Student: The surface in question is a patch of helix and loop, with aromatic, polar and acidic side chains, on a putative TIGR02646 family protein from Leptotrichia. The binder is a nanobody, numbered sequentially along its chain.

Target: MITEIFLTSCSDENTCGHWKQSDWDNKLFINPVEENPEEYFSYSIRTGKIIPKEEIGLKYEKAIKTIEILNLNENKLCEYRKKYINQIINSIRNFKNDDEKIEIINYFDELPTLKKFLIGNIKIL

Starting nanobody: QVQLVESGGGLVQAGGSLRLSCAASGSVSSIKSMGWYRQAPGKQRDFLAVILRSGRAIYADSVKGRFTISRDNAKNTAYLQMNSLKVEDTAVYYCAAKSPENPYGLYWGQGTQVTVSS

The predicted pose of the binder on its target:
């Protein structure tokens, strides 16, 4: 299972499909086929950065290494996530009912993992 | 179960107008919101607009000011009024609806072709 987190990083030959053995650390790298990214990653709504969900431990270390290796917080990716977040926030700003906000958010098709995170944090939007 | 049927598509000259309809049938009392998408050949499906049961609506930036979504709750039908049409509006237009019966997704219509000629 490959989420948009890994798909958006695949636009660069050095980050996807062309991994070299020397750049691969199987102990500290999240395998998108075998593991659920939602267990490892969260987001900064203000900056659009992908951040570790855990604060310490193996999951934290794997998340940090994966972000580094795949360059998930490259400036273009962060700006893309910020634009998506702001588009959603602006679309729901004039609604008071969280259920209505969630209905609207569900019509956005891009970045489904980030969308799910935003829905899970609807109270702070 | 909800079924959606789009109608009103066709050929129109640039600058013209077209009104699409989406008639819902089946468990229509459960429908919370209805929306419109479009898909041009070789492209991903684009969100256009959504209208809530309350009548409040949200539009994608690409169609704001030109497209208007509305609904007739008595007929369980949503409409998309498309004005000032451009060649780049050429696409298959899909109706979608959200209902508690499908908590994980949307119900989709089969689509109606809109072709804008220059």
């Amino acid at each position: 299972m490959i989420t948009e987190i890994f798909l958006t990083s695949c636009s660069d030959e050095n980050t996807c499909g062309h991994w070299k053995q020397s750049d691969w650390d199987n102990k500290l790298f999240i395998n998108p086929v075998e593991e659920n990214p939602e267990e490892y990653f969260s987001y900064s709504i203000r900056t659009g950065k992908i951040i570790p969900k855990e604060e310490i431990g193996l999951k934290y270390e794997k998340a940090i290494k994966t972000i580094e290796i795949l360059n998930l917080n490259e400036n273009k990716l962060c700006e893309y996530r910020k634009k998506y977040i702001n588009q959603i926030i602006n679309s729901i700003r004039n609604f008071k009912n969280d259920d209505e906000k969630i209905e609207i958010i569900n019509y956005f098709d891009e970045l489904p993992t980030l969308k799910k995170f935003l829905i899970g944090n609807i109270k702070i939007l | 179960q909800v079924q959606l049927v789009e109608s009103g598509g066709g050929l129109v000259q640039a600058g013209g107008s077209l009104r699409l309809s989406c008639a819902a049938s089946g468990s229509v009392s459960s429908i919370k919101s209805m929306g419109w998408y479009r898909q041009a050949p070789g492209k991903q499906r684009d969100f256009l607009a959504v209208i809530l049961r309350s009548g409040r609506a949200i539009y994608a930036d690409s169609v704001k000011g030109r497209f208007t979504i509305s609904r007739d709750n008595a007929k369980n039908t949503a409409y998309l009024q498309m004005n000032s049409l451009k060649v780049e509006d050429t696409a298959v237009y899909y109706c979608a609806a959200k209902s508690p019966e499908n908590p994980y997704g949307l119900y989709w219509g089969q689509g109606t072709q809109v072709t804008v000629s220059s």

Tutor: Every structure and binding verdict here is a prediction from a modelled interface, not a measurement. Each design makes substitutions in the nanobody and is compared with the parent sequence, the best so far.

Student: Would Lys32Gln + Leu106Val count as affinity-maturing?

Tutor: No, predicted affinity erodes. CDR1 loses a charge and a CDR3 side chain shortens, but neither version docks reliably, so contacts cannot explain it.

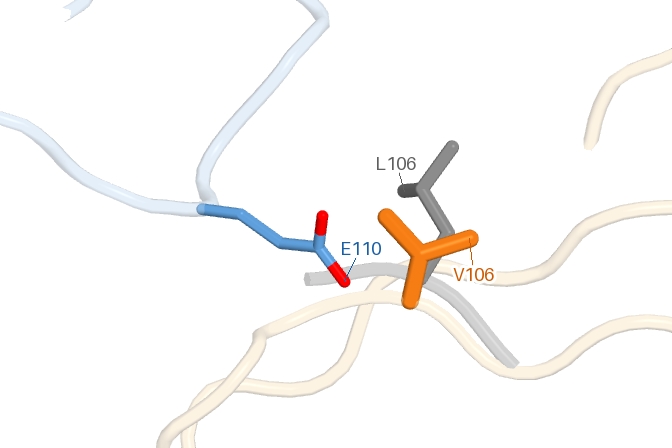
Leu106Val near target Glu110, with the old binder overlaid on the new pose; old side chains are gray, new ones orange and target residues blue. These views use one predicted model apiece and draw its polar contacts as dashes; the description keeps to bonds found in a majority of the models.

Student: Does the binder attach better after Leu52Lys?

Tutor: No, it is predicted to attach less well. A hydrophobic CDR2 residue becomes charged, and the placement stays uncertain.

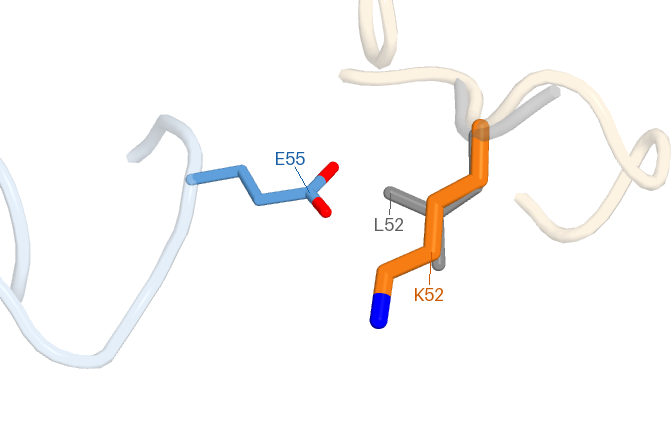
Leu52Lys near target Glu55, with the old binder overlaid on the new pose.

Student: Should I expect Ser33His to leave binding intact, or change it?

Tutor: Expect a change for the worse. A ring replaces a small CDR1 hydroxyl, with no dependable pose to show why that hurts.

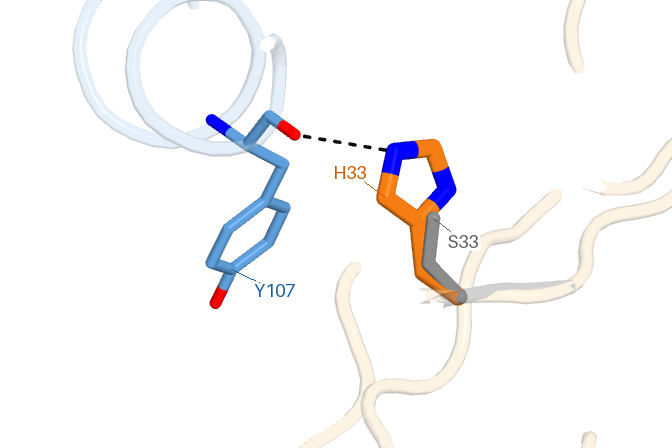
Ser33His near target Tyr107, with the old binder overlaid on the new pose.

Student: Would Arg56Ser + Leu106Ile destabilise the complex?

Tutor: Yes, the model suggests so. CDR2 gives up a positive charge and CDR3 swaps isomers; without a settled pose, neither can be singled out.

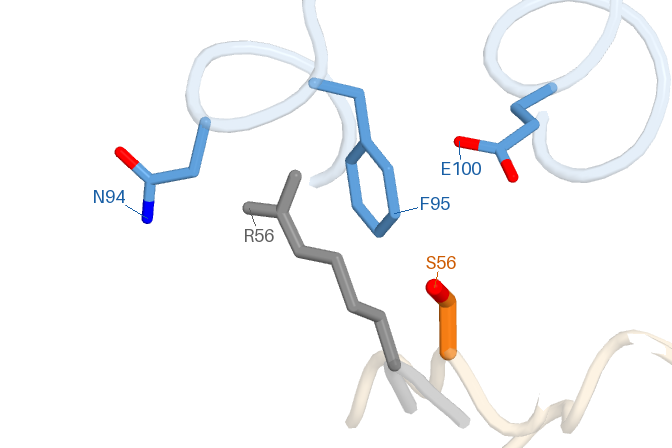
Arg56Ser with target Asn94, Phe95 and Glu100.

Student: Does Ser33Asn mature affinity?

Tutor: No, computed affinity falls. Asparagine is polar too, but larger, and the binding position remains unresolved.

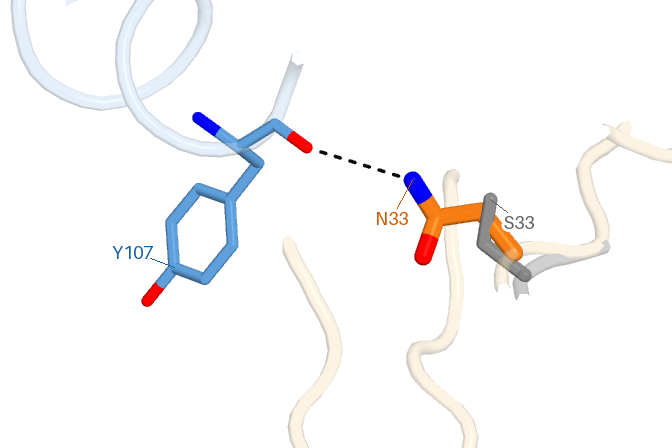
Ser33Asn near target Tyr107, with the old binder overlaid on the new pose.

Student: Is attachment better with Val50Ile + Leu52His?

Tutor: No, it is modelled as weaker. CDR2 gains bulk and polarity, and still finds no definite place on the target.

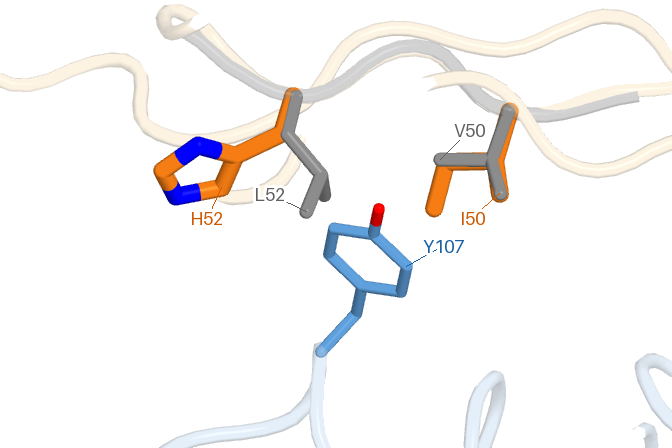
Val50Ile + Leu52His near target Tyr107, with the old binder overlaid on the new pose.

Student: Would Lys32Glu + Leu52Phe + Ala97Val + Leu106Ile alter binding?

Tutor: Yes, for the worse, by prediction. All three loops change, including a charge reversal in CDR1, with no trustworthy contacts to interpret. The starting sequence is still the parent.

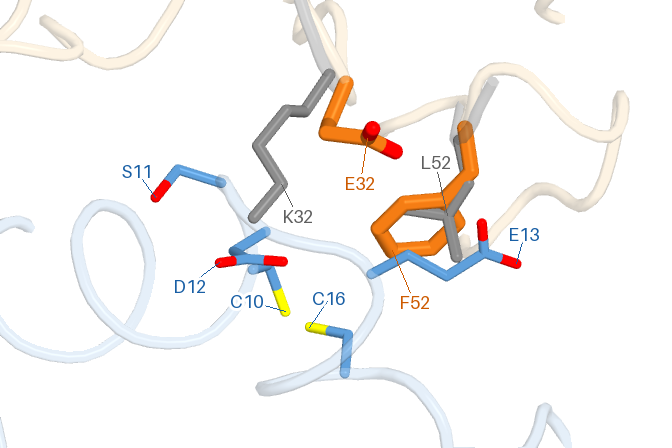
Lys32Glu and Leu52Phe near target Cys10, Asp12 and Glu13, with the old binder overlaid on the new pose.

Student: Would you expect Lys98Arg to destabilise the complex?

Tutor: No, it is predicted to be greatly stabilised, and a well-defined pose appears. Arg98 in CDR3 forms a salt bridge with target Glu103, packs against the helix at Glu103, Asn106 and Tyr107, and makes a backbone hydrogen bond with Tyr107. The charge is unchanged, so arginine's reach and flat, multi-donor tip probably make the difference. This becomes the parent sequence.

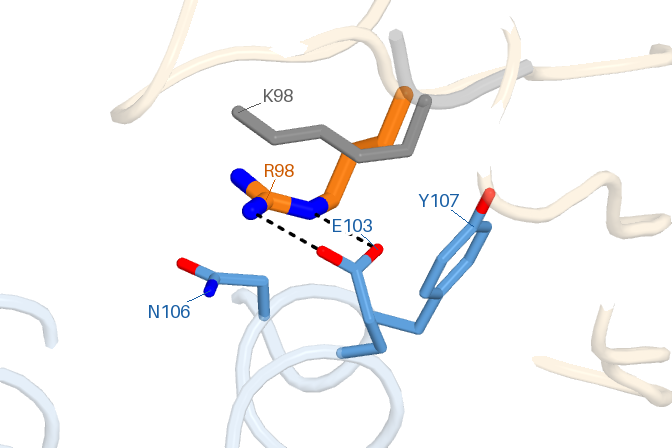
Lys98Arg with target Glu103, Asn106 and Tyr107.

Student: Is Ser33Ile affinity-maturing?

Tutor: No, it lowers predicted affinity. Serine's hydroxyl hydrogen-bonds to target Glu103 and Tyr107; isoleucine only packs against Ile104 and Tyr107. The binder gains backbone bonds to Tyr107 elsewhere, but its Lys32 loses a salt bridge and its Leu52 leaves target Phe95. With histidine and asparagine also worse, I infer that this spot suits a small hydroxyl.

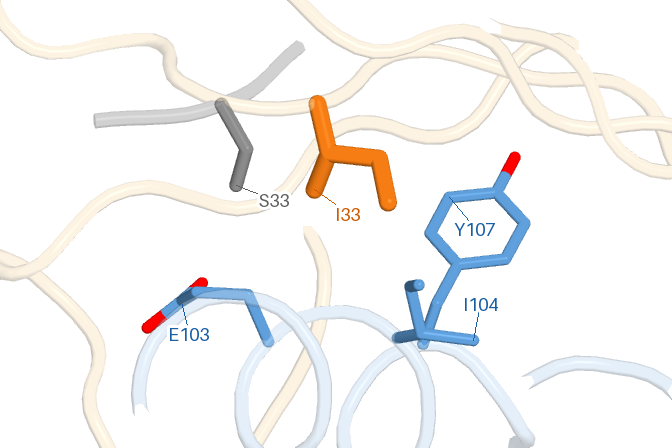
Ser33Ile with target Glu103, Ile104 and Tyr107.

Student: Does the binder hold on better after Ile31Ser + Met34Arg + Ile58Ser + Leu106Lys?

Tutor: Yes, it is predicted to attach better, and all four carry forward. In CDR2, Ser58 keeps isoleucine's packing on target Phe95 and Ile104, and now hydrogen-bonds to the Ser91 backbone. In CDR3, Lys106 lies against target Tyr107 as leucine does, adding a salt bridge to Asp109 and a hydrogen bond to the Asn106 backbone. In CDR1, position 31 has no steady contact either way, and Arg34 only grazes Tyr107, losing methionine's backbone bond. The new polar contacts plausibly outweigh that loss and a broken Lys32 salt bridge, but no substitution is isolated.

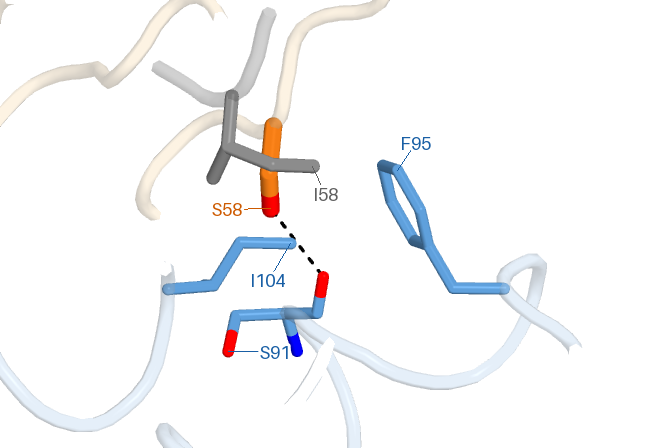
Ile58Ser with target Ser91, Phe95 and Ile104.

Student: Should Ser33Asn + Leu52Met leave binding intact?

Tutor: No, expect it to become much worse. Asn33 still bonds to target Glu103, but loses serine's side-chain bond and packing with Tyr107. Met52 keeps leucine's contacts with target Glu100 and Glu103, but not Phe95. Both loosen contact with aromatic rings, which may explain the drop.

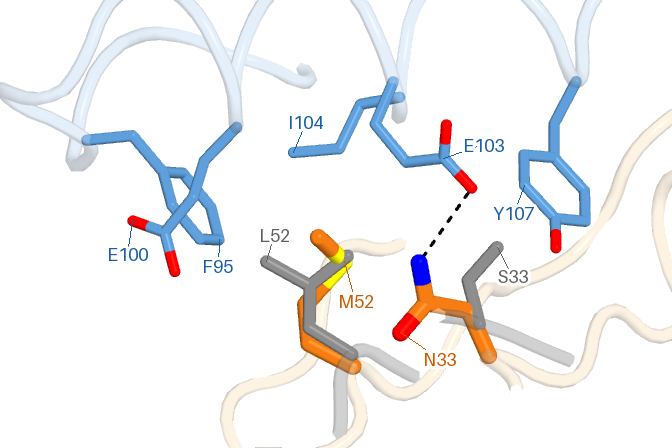
Ser33Asn + Leu52Met with target Phe95, Glu100, Glu103, Ile104 and Tyr107.

Student: Would Arg34Met + Arg98Lys + Glu101Arg + Lys106Leu destabilise the complex?

Tutor: No, predicted stability stays about the same, and the parent sequence is kept. Lys98 only brushes target Asn106, giving up arginine's Glu103 salt bridge. Leu106 packs on target Tyr107 and Asp109 without lysine's polar bonds, and binder Ser33 loses Glu103. Positions 34 and 101 make little or no contact. New backbone bonds from binder Gly35, Trp36 and Ala96 to Tyr107 may compensate, but the contacts don't fully explain the tie. Arg98 is evidently not indispensable in every background.

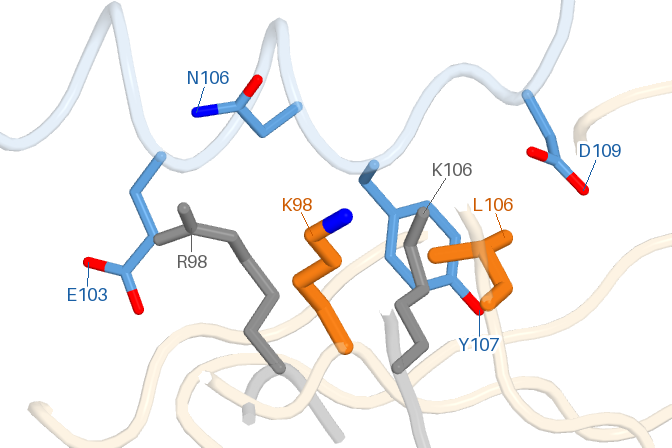
Arg98Lys and Lys106Leu with target Glu103, Asn106, Tyr107 and Asp109.

Student: Would you call Leu52Tyr + Ala57Tyr affinity-maturing?

Tutor: No, predicted affinity drops sharply and the pose becomes unreliable. In the parent, Leu52 rests against target Phe95, Glu100 and Glu103, while Ala57 only skims Phe95. Two large rings in CDR2 may overcrowd that area.

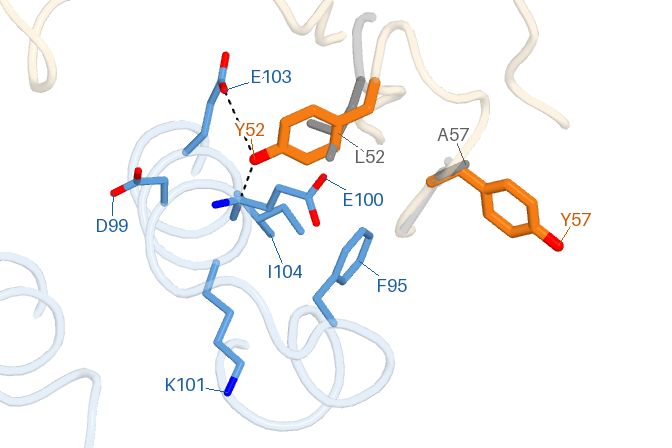
Leu52Tyr + Ala57Tyr with target Phe95, Glu100, Glu103 and Ile104.

Student: Does Lys32Leu + Ala57Tyr + Ala96Leu + Lys106Arg improve attachment?

Tutor: No, modelled attachment is far weaker. Leu32 loses lysine's contact with target Glu103, and Tyr57 does no more at Phe95 than alanine. Leu96 presses on target Tyr107, which alanine hardly reaches. Arg106 keeps lysine's polar bonds but leaves that ring and approaches target Lys115, a like charge. Binder Ser33 also loses Glu103. Crowding and repulsion are both plausible causes.

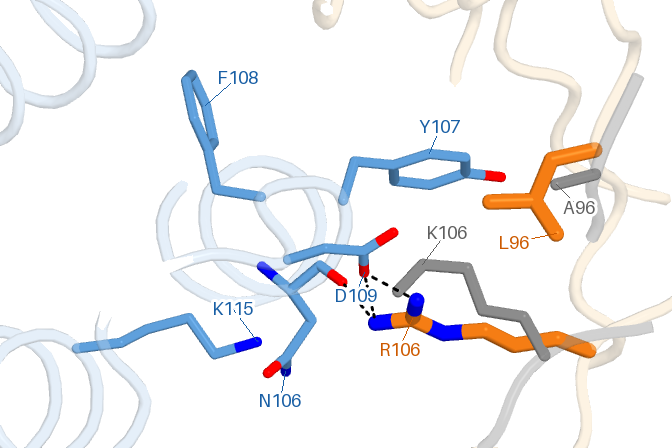
Ala96Leu and Lys106Arg with target Asn106, Tyr107, Asp109 and Lys115.

Student: Will Gly35Tyr + Leu52Ile + Ala96Gly + Lys106Arg change binding?

Tutor: Yes, it is predicted to be much worse, with no credible pose left. In the parent, Gly35 and Ala96 sit just beside target Tyr107, so a tyrosine at 35 could take the space that ring needs. That is only a guess, since the contact-making Leu52 and Lys106 change too.

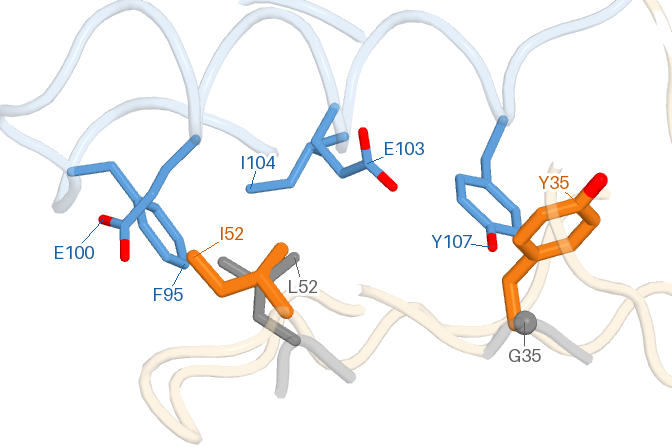
Gly35Tyr and Leu52Ile, overlaid on the parent's pose, with target Phe95, Glu103 and Tyr107.

Student: Is Lys32Phe + Tyr104Arg destabilising?

Tutor: No, the complex is predicted to be stabilised, and this becomes the parent sequence. Phe32 gives up lysine's packing on target Glu103, and CDR3 position 104 has no steady contact before or after. Elsewhere, binder Ser54 gains a hydrogen bond to target Glu100, and framework Asp61 packs against target Asn90. The effect may be indirect, through loop shape or added positive charge near an acidic surface; local contacts don't account for it.

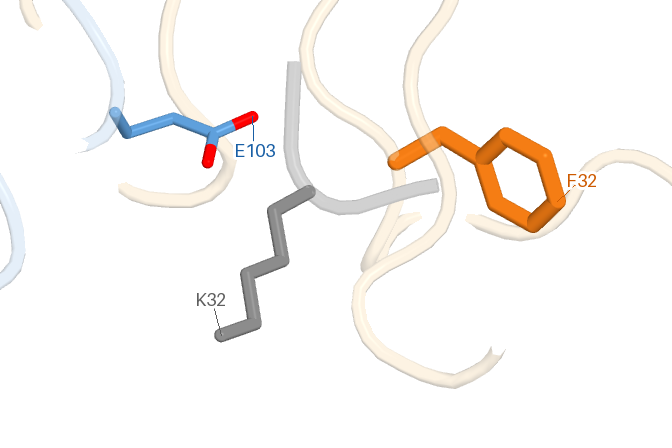
Lys32Phe with target Glu103.

Student: Does Arg34His + Leu52Phe + Ser58Gly + Arg98Lys mature affinity?

Tutor: No, computed affinity erodes badly, and the docking turns uncertain. The parent's Arg34 makes little contact, but Leu52 and Ser58 cover target Phe95 and Ile104, and Arg98 pairs with Glu103. Disturbing three contact positions together probably costs too much, though blame cannot be divided.

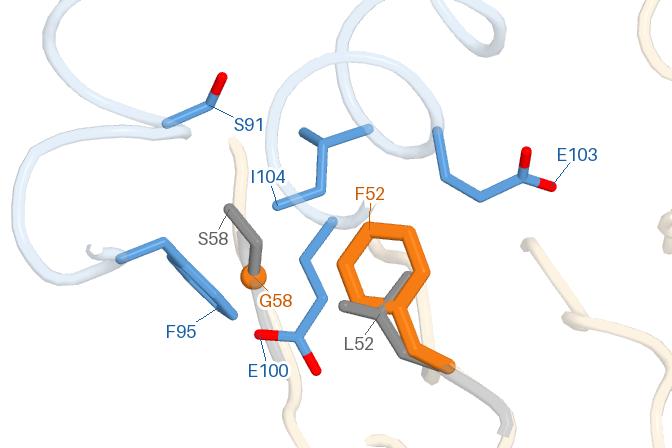
Leu52Phe and Ser58Gly, overlaid on the parent's pose, with target Ser91, Phe95 and Ile104.

Student: Which design comes out best?

Tutor: The one carrying Ile31Ser + Lys32Phe + Met34Arg + Ile58Ser + Lys98Arg + Tyr104Arg + Leu106Lys. It is predicted to bind far better than the start, with a well-defined interface.

Its sequence: QVQLVESGGGLVQAGGSLRLSCAASGSVSSSFSRGWYRQAPGKQRDFLAVILRSGRASYADSVKGRFTISRDNAKNTAYLQMNSLKVEDTAVYYCAARSPENPRGKYWGQGTQVTVSS

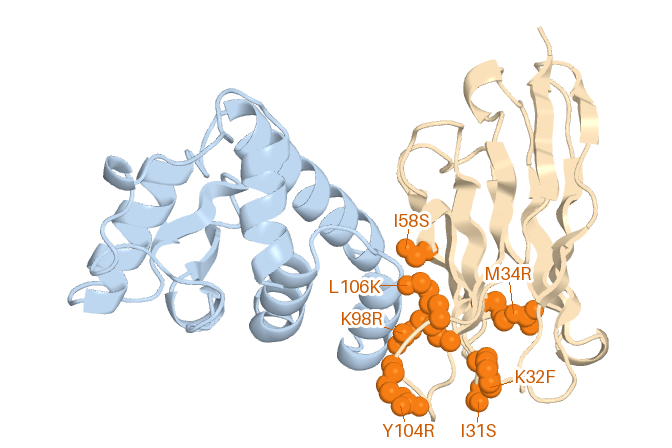
The whole final complex, with the target pale blue, the binder pale orange and side chains that differ from the start as orange spheres.

Student: What does this target want from a binder?

Tutor: The predictions favor surrounding target Tyr107 while pairing with the acids nearby. Binder Ser33 and framework Tyr37 hydrogen-bond to that residue, and Phe47, Val50, Arg98 and Lys106 pack against it. Long positive side chains meet the carboxylates: Arg98 with Glu103, Lys106 with Asp109, and Arg56 with Glu100. Arg98 has the clearest support from a single substitution, although one combination does as well without it.

They also favor a small hydroxyl at binder position 33 and leucine at 52, over target Phe95 and Ile104; every design replacing either fares worse. Serine suits 58, where it reaches the target's backbone. Avoid charge at 52, and be wary of bulk at 35, 57 and 96 or arginine at 106, though those warnings come only from combined substitutions.